Side-chain edits to a minibinder against a RecA-like DNA recombinase

The binder covered a largely helical surface of a RecA-like DNA recombinase, where exposed aromatic and aliphatic side chains lay among glycines, bordered by arginines and loops. All structures were modelled, and every statement about binding is a prediction drawn from those models rather than a measurement.

Target sequence: MSMDRGLSILVHGETGAGKSSFAVTAPYPRLLLDIESGYRFLPITTKRWEPMKGEAPPIADGTWDTCVVVVHDYNTVLKVYEWLRSGQHQFRSLIIDSISELQVRFFDQLAGDEQLKMAQWGEVLRKMGGLLRNIRDLMTHPTNPLEAVVLTAMSRRDNDGVMRPYLQGQLAVMAPYLFDILGGLAVEEYAHPDPTQGRYTVRRMYVERTPKWEAKERVQGRLGKVVEQDNLSVEQMLDRIFGPRPNPSTQTATETATQETN

Starting binder sequence: SDLDDFTPAERRILRRFLGLMRESGNPAATYDEIFRRLSPAEQDALERFLARHGDDEDFADRLGDAFIEFVDELEDE

The starting minibinder, 77 residues long, met this surface mainly through its first and fourth helices and the loop following the first. Each mutant was compared with the baseline, meaning the best design up to that point. Residues numbered above 100 belong to the target, and all others to the binder.

1. The Asn26Gly/Gly64Tyr mutant was predicted to bind far more avidly than the starting baseline. Gly64, in the fourth helix, had only grazed the target's Arg133 and Met174; tyrosine packed against both and against Leu125, Gly129 and Gly130. Glycines leave a helix surface open, so the ring probably filled vacant space. Gly26, in the loop, merely brushed Trp121, and the binder's Asp65 lost its salt bridge to Arg133. Both edits were carried forward, their contributions unresolved.

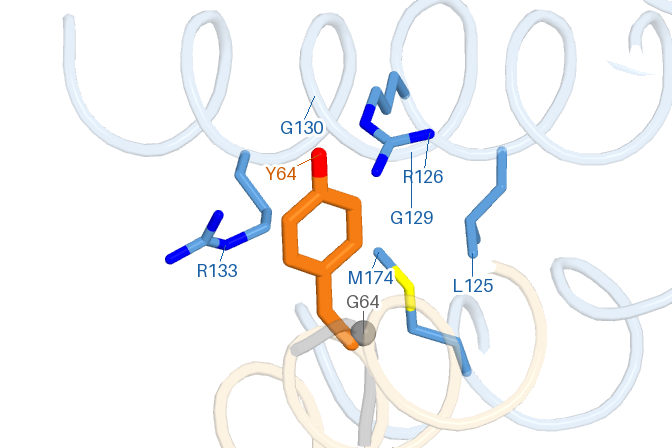
Gly64Tyr near target Leu125, Gly129, Gly130, Arg133 and Met174, with the old side chain gray, the new one orange and target residues blue. The close-ups each come from a single predicted structure, whose polar contacts are dashed; the discussion ignores those that don't recur across predictions.

2. With Phe17Val and Leu74Met, predicted binding came out far weaker than for the baseline. Phe17 in the first helix had rested on the target's Val173, and Leu74 in the fourth on Trp121. The mutant could not be placed reliably on the target. Shrinking the ring may have removed hydrophobic support, although either edit could have been responsible. Neither was kept.

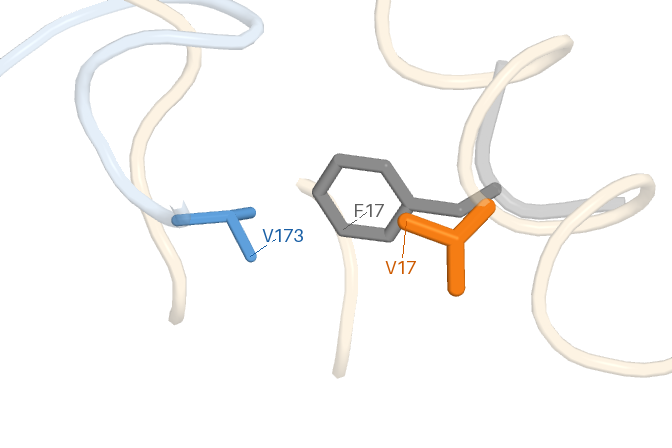
Phe17Val beside target Val173, with the mutant laid onto the earlier pose.

3. The Gly26Tyr/Phe67Thr mutant was set against the baseline, and its modelled binding was indistinguishable. Tyr26 reached the target's Phe107, Gln115 and Leu116 and hydrogen-bonded to Asp108, while neighbouring Pro27 lost its packing. In the fourth helix, Thr67 gave up the phenylalanine's contacts with Leu125 and Val173 but formed a hydrogen bond to Gln170. Gains and losses may have cancelled, and the baseline stood.

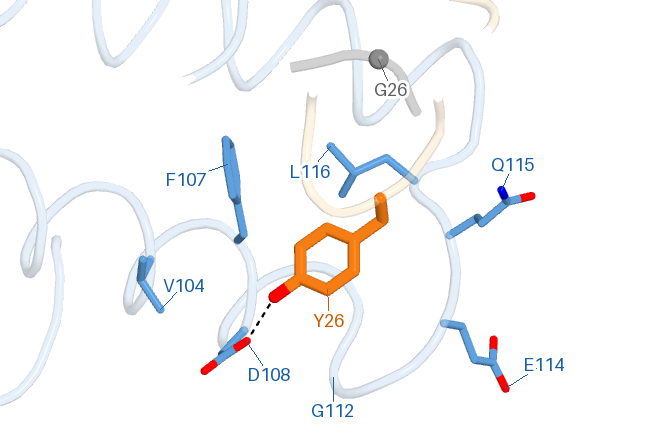
Gly26Tyr near target Phe107, Asp108, Gln115 and Leu116, with the old binder laid onto the new pose.

4. The Thr30Ile/Asp56Leu mutant was expected to bind much less avidly than the baseline. Both positions lay in loops, where Thr30 had packed against the target's Tyr166 and Asp56 had scarcely reached Arg218. No dependable model of the complex emerged. Short polar side chains often stabilise helix ends, so the greasier replacements may have disturbed the binder's shape. Both were discarded.

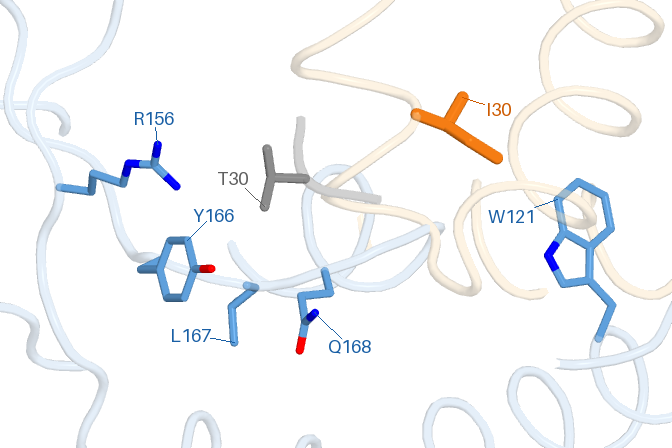
Thr30Ile near target Tyr166, Leu167 and Gln168, with the mutant laid onto the earlier pose.

5. With Glu57Lys and Leu63Val, computed binding came out about equal to that of the baseline. Loop residue 57 ceased packing against the target's Arg218, plausibly through charge repulsion, but the backbones of Gly54 and Asp56 gained hydrogen bonds to that arginine. The shorter Val63, in the fourth helix, kept only a glancing contact with Val173. Neither side-chain contact appeared essential, and the baseline was retained.

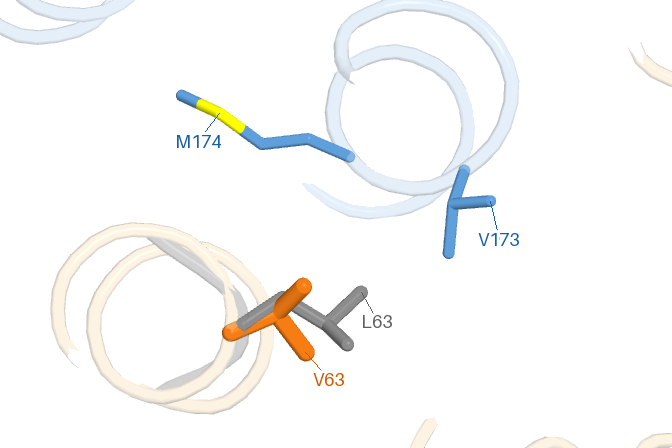
Leu63Val beside target Val173 and Met174.

6. The Arg22Leu/Val71Phe mutant was compared with the baseline, and its predicted binding was superior. Leu22, in the first helix, packed against the target's Met118 and Trp121 as arginine had, but without a charge. In the fourth helix, Val71 had packed only on Trp121, whereas phenylalanine also covered Met118, Gly122 and Leu125. Both replacements seemed suited to this nonpolar patch. Although Pro27 lost its packing, Ala29 gained Trp121 and Tyr31 gained Arg164. The mutant became the baseline.

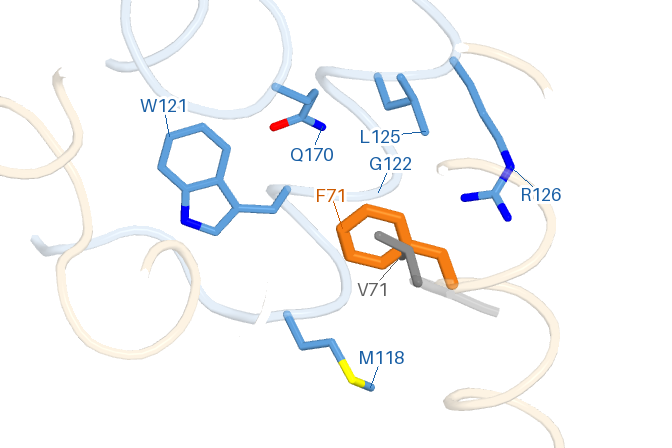
Val71Phe among target Met118, Trp121, Gly122 and Leu125.

7. The Ala28Leu/Asp61Asn mutant was predicted to bind far less avidly than the baseline. Asp61, in the fourth helix, had formed salt bridges with the target's Arg133 and Arg136, which neutral asparagine reduced to hydrogen bonds. Leu28, like the alanine, only skimmed Gln168, though adjacent Ala29 lost its packing on Trp121. Loss of charge pairing was the likelier cause, but a loop disturbance could not be excluded. Both edits were dropped.

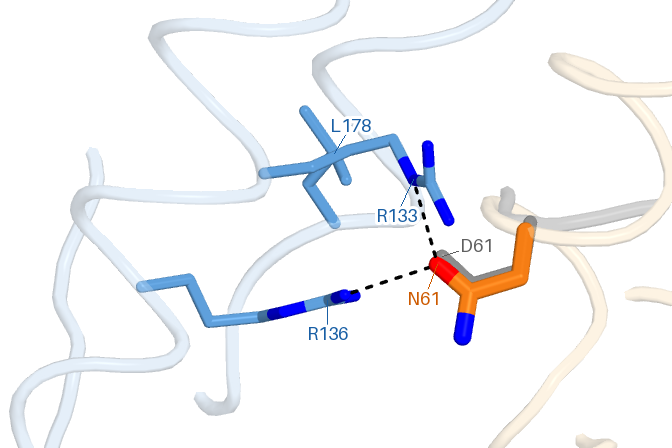
Asp61Asn beside target Arg133, Arg136 and Leu178.

8. With Arg36Gln and Tyr64His, modelled binding came out roughly level with the baseline. Gln36, in the second helix, lay against the target's Asn159 as arginine had. His64 lost Gly130 but preserved the tyrosine's other packing and hydrogen-bonded to Arg133, suggesting that a smaller, more polar ring could also occupy this site. The baseline was unchanged.

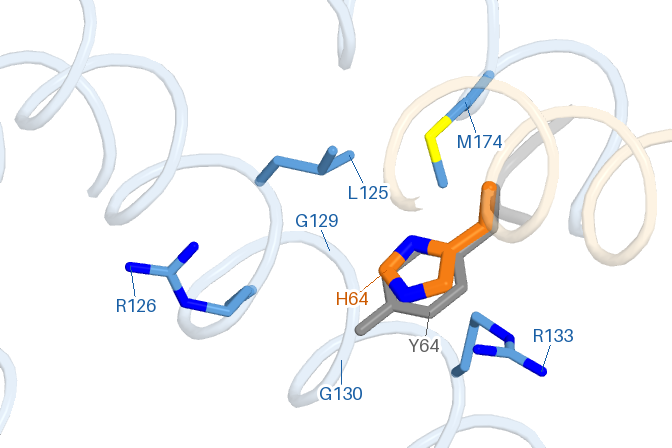
Tyr64His near target Leu125, Gly129, Gly130, Arg133 and Met174.

9. The Pro27Ile/Tyr64Pro mutant was set against the baseline, and its computed binding was greatly inferior. Pro27 had been in only marginal contact with the target's Tyr166 and Gln168, whereas Tyr64 had packed broadly from Leu125 to Arg133 and on Met174. The mutant found no trustworthy binding position. Proline at 64 removed the ring and, lacking a backbone amide hydrogen, probably distorted the helix. Neither edit was adopted.

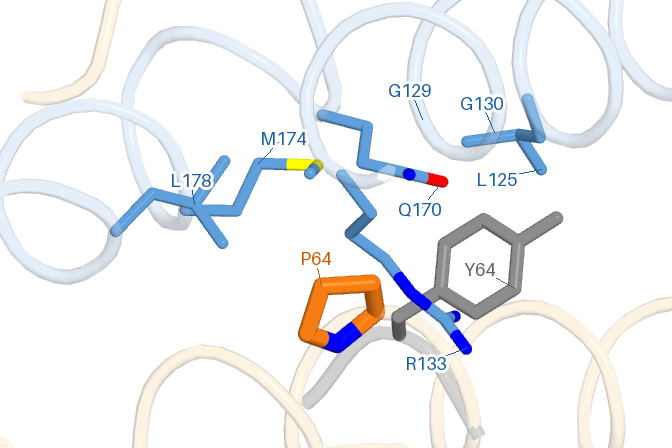
Tyr64Pro near target Leu125, Gly129, Gly130, Arg133 and Met174.

10. The Tyr31Leu/Phe71Ile mutant was expected to bind less avidly than the baseline. Tyr31, in the second helix, had packed against the target's Arg164, while leucine only grazed Ala172. Ile71 retained Gly122 but lost Met118, Trp121 and Leu125. Both aliphatic side chains apparently lacked the reach of the rings they replaced, and the mutant was set aside.

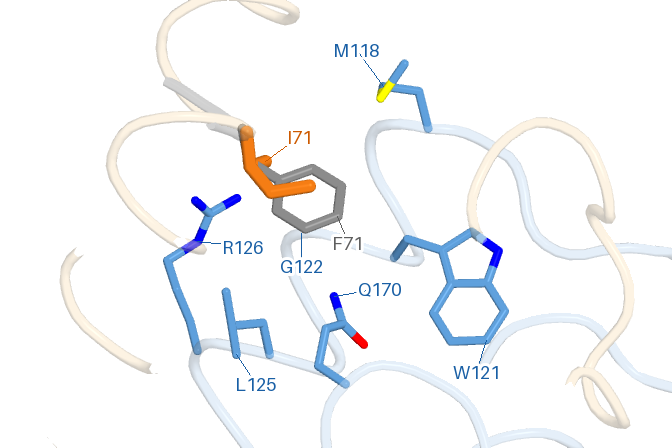
Phe71Ile among target Met118, Trp121, Gly122 and Leu125.

11. With Ala60Gly and Phe71Leu, predicted binding came out weaker than for the baseline. Gly60 lacked the methyl group that had packed against the target's Tyr177 and Leu178, and may have loosened the fourth helix. Leu71 contacted Gly122, Leu125 and Arg126 but, like isoleucine, missed Met118 and Trp121. That shared loss pointed to the value of phenylalanine, although neither mutant isolated it. The baseline remained.

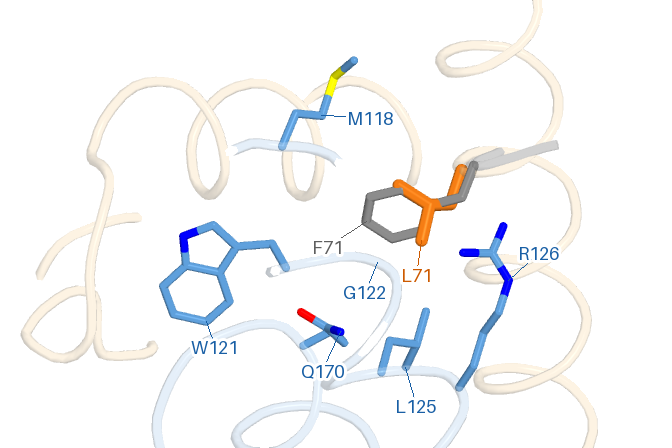
Phe71Leu among target Met118, Trp121, Gly122, Leu125 and Arg126.

12. The Met21Gln/Ala29Leu mutant was compared with the baseline, and its modelled binding was superior. Gln21, in the first helix, still packed on the target's Trp121 and Gly169 but no longer on Gln170. Leu29 lost the alanine's Trp121 contact and kept the backbone hydrogen bond to Gly169. These contacts did not explain the gain. It may have been indirect, since Ala28 now packed against Phe107 and Trp121, and Leu18 against Gln170. Both edits entered the baseline.

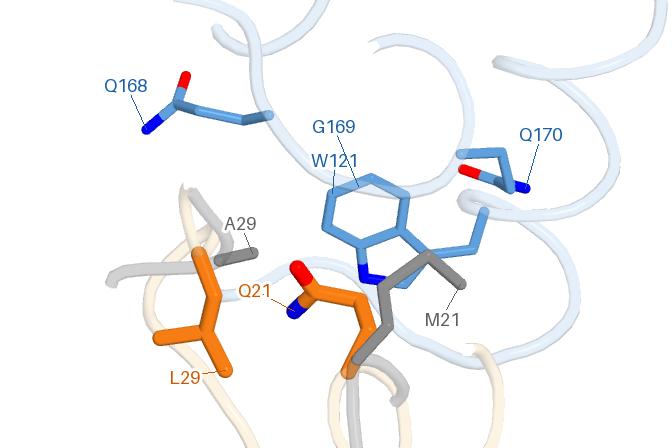
Met21Gln and Ala29Leu near target Trp121, Gln168, Gly169 and Gln170.

13. The Thr30Glu/Leu50Asn mutant was predicted to bind much less avidly than the baseline. Thr30 had rested on the target's Tyr166, and Leu50, in the third helix, on Tyr177. The complex could not be modelled with confidence. Charged or polar replacements may have suited these aromatic surfaces poorly. Because isoleucine at 30 had accompanied a similar result, threonine itself may also have mattered. Neither edit was retained.

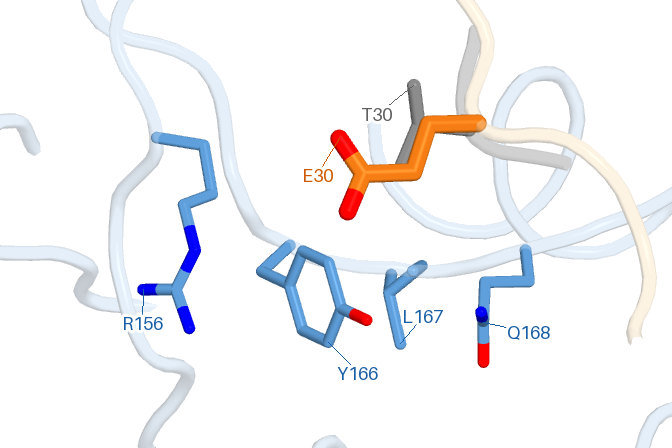
Thr30Glu near target Tyr166, Leu167 and Gln168, with the mutant laid onto the earlier pose.

14. With Glu57Met and Ile68Leu, computed binding came out about the same as for the baseline. Met57 preserved the backbone hydrogen bond to the target's Arg218 and added packing against it. Leu68, in the fourth helix, lay on Leu125 and Arg126 just as its isomer had, suggesting that branching mattered little there. The baseline was kept.

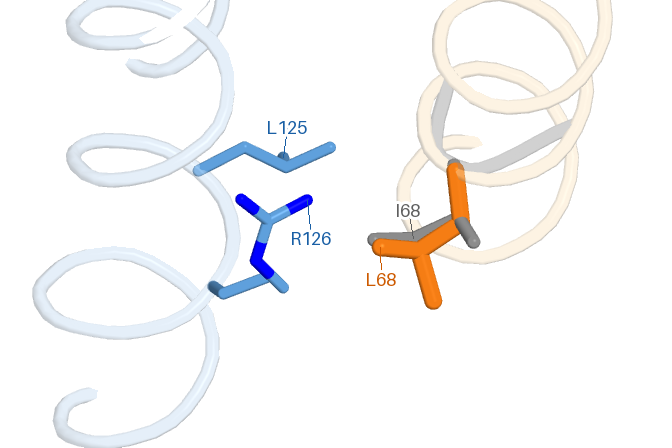
Ile68Leu beside target Leu125 and Arg126.

15. The Leu22Ile/Glu57Phe mutant was set against the baseline, and its predicted binding was indistinguishable. Ile22 held the target's Met118 but lost Trp121, while Phe57 packed on Arg218 and kept the backbone hydrogen bond. Position 57 had thus accepted lysine, methionine and phenylalanine, implying little need for its negative charge. The edits were not carried forward.

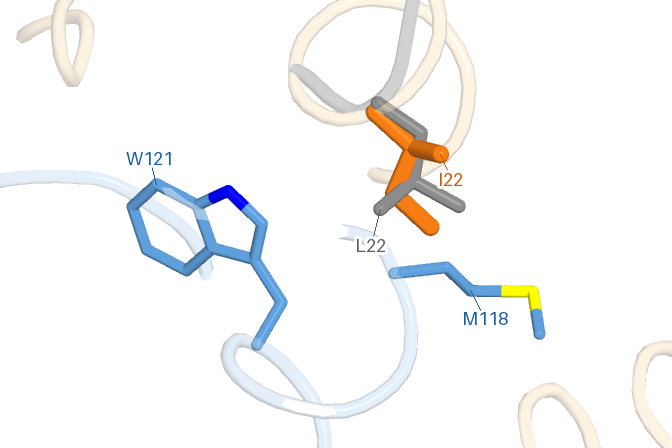
Leu22Ile beside target Met118 and Trp121.

The best design was mutant 12, carrying Met21Gln, Arg22Leu, Asn26Gly, Ala29Leu, Gly64Tyr and Val71Phe. Its interface was modelled with confidence, and it was predicted to bind far more strongly than the starting binder.

Final binder sequence: SDLDDFTPAERRILRRFLGLQLESGGPALTYDEIFRRLSPAEQDALERFLARHGDDEDFADRLYDAFIEFFDELEDE

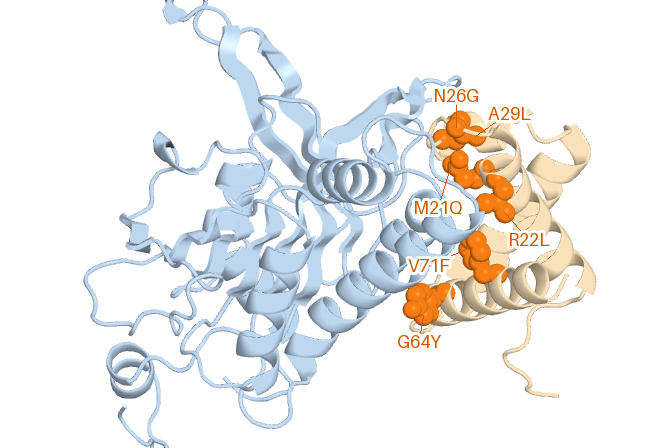
The final complex, with the target pale blue, the binder pale orange and side chains that differ from the start as orange spheres.

Because edits came in pairs, preferences at single positions remained inferences. The predictions favored a fourth helix that laid rings over the target's glycines: tyrosine or histidine at 64, over Gly129, and phenylalanine at 71, spanning Trp121, Gly122 and Leu125. They also favored a negative charge at 61, facing Arg133 and Arg136, and leucine or isoleucine at 22, against Met118. Supporting contacts came from Phe17 on Val173, Leu50 and Ala60 on Tyr177, Tyr31 on Arg164 and Thr30 on Tyr166. The Gln21/Leu29 pair was preferred, with the loop backbone still bonded to Gly169, while positions 36, 57, 63 and 68 appeared tolerant. The models argued against proline or glycine at the fourth-helix contacts tested, neutralising Asp61, replacing Thr30, making Leu50 polar, and exchanging the rings at 17, 31 or 71 for smaller aliphatic side chains.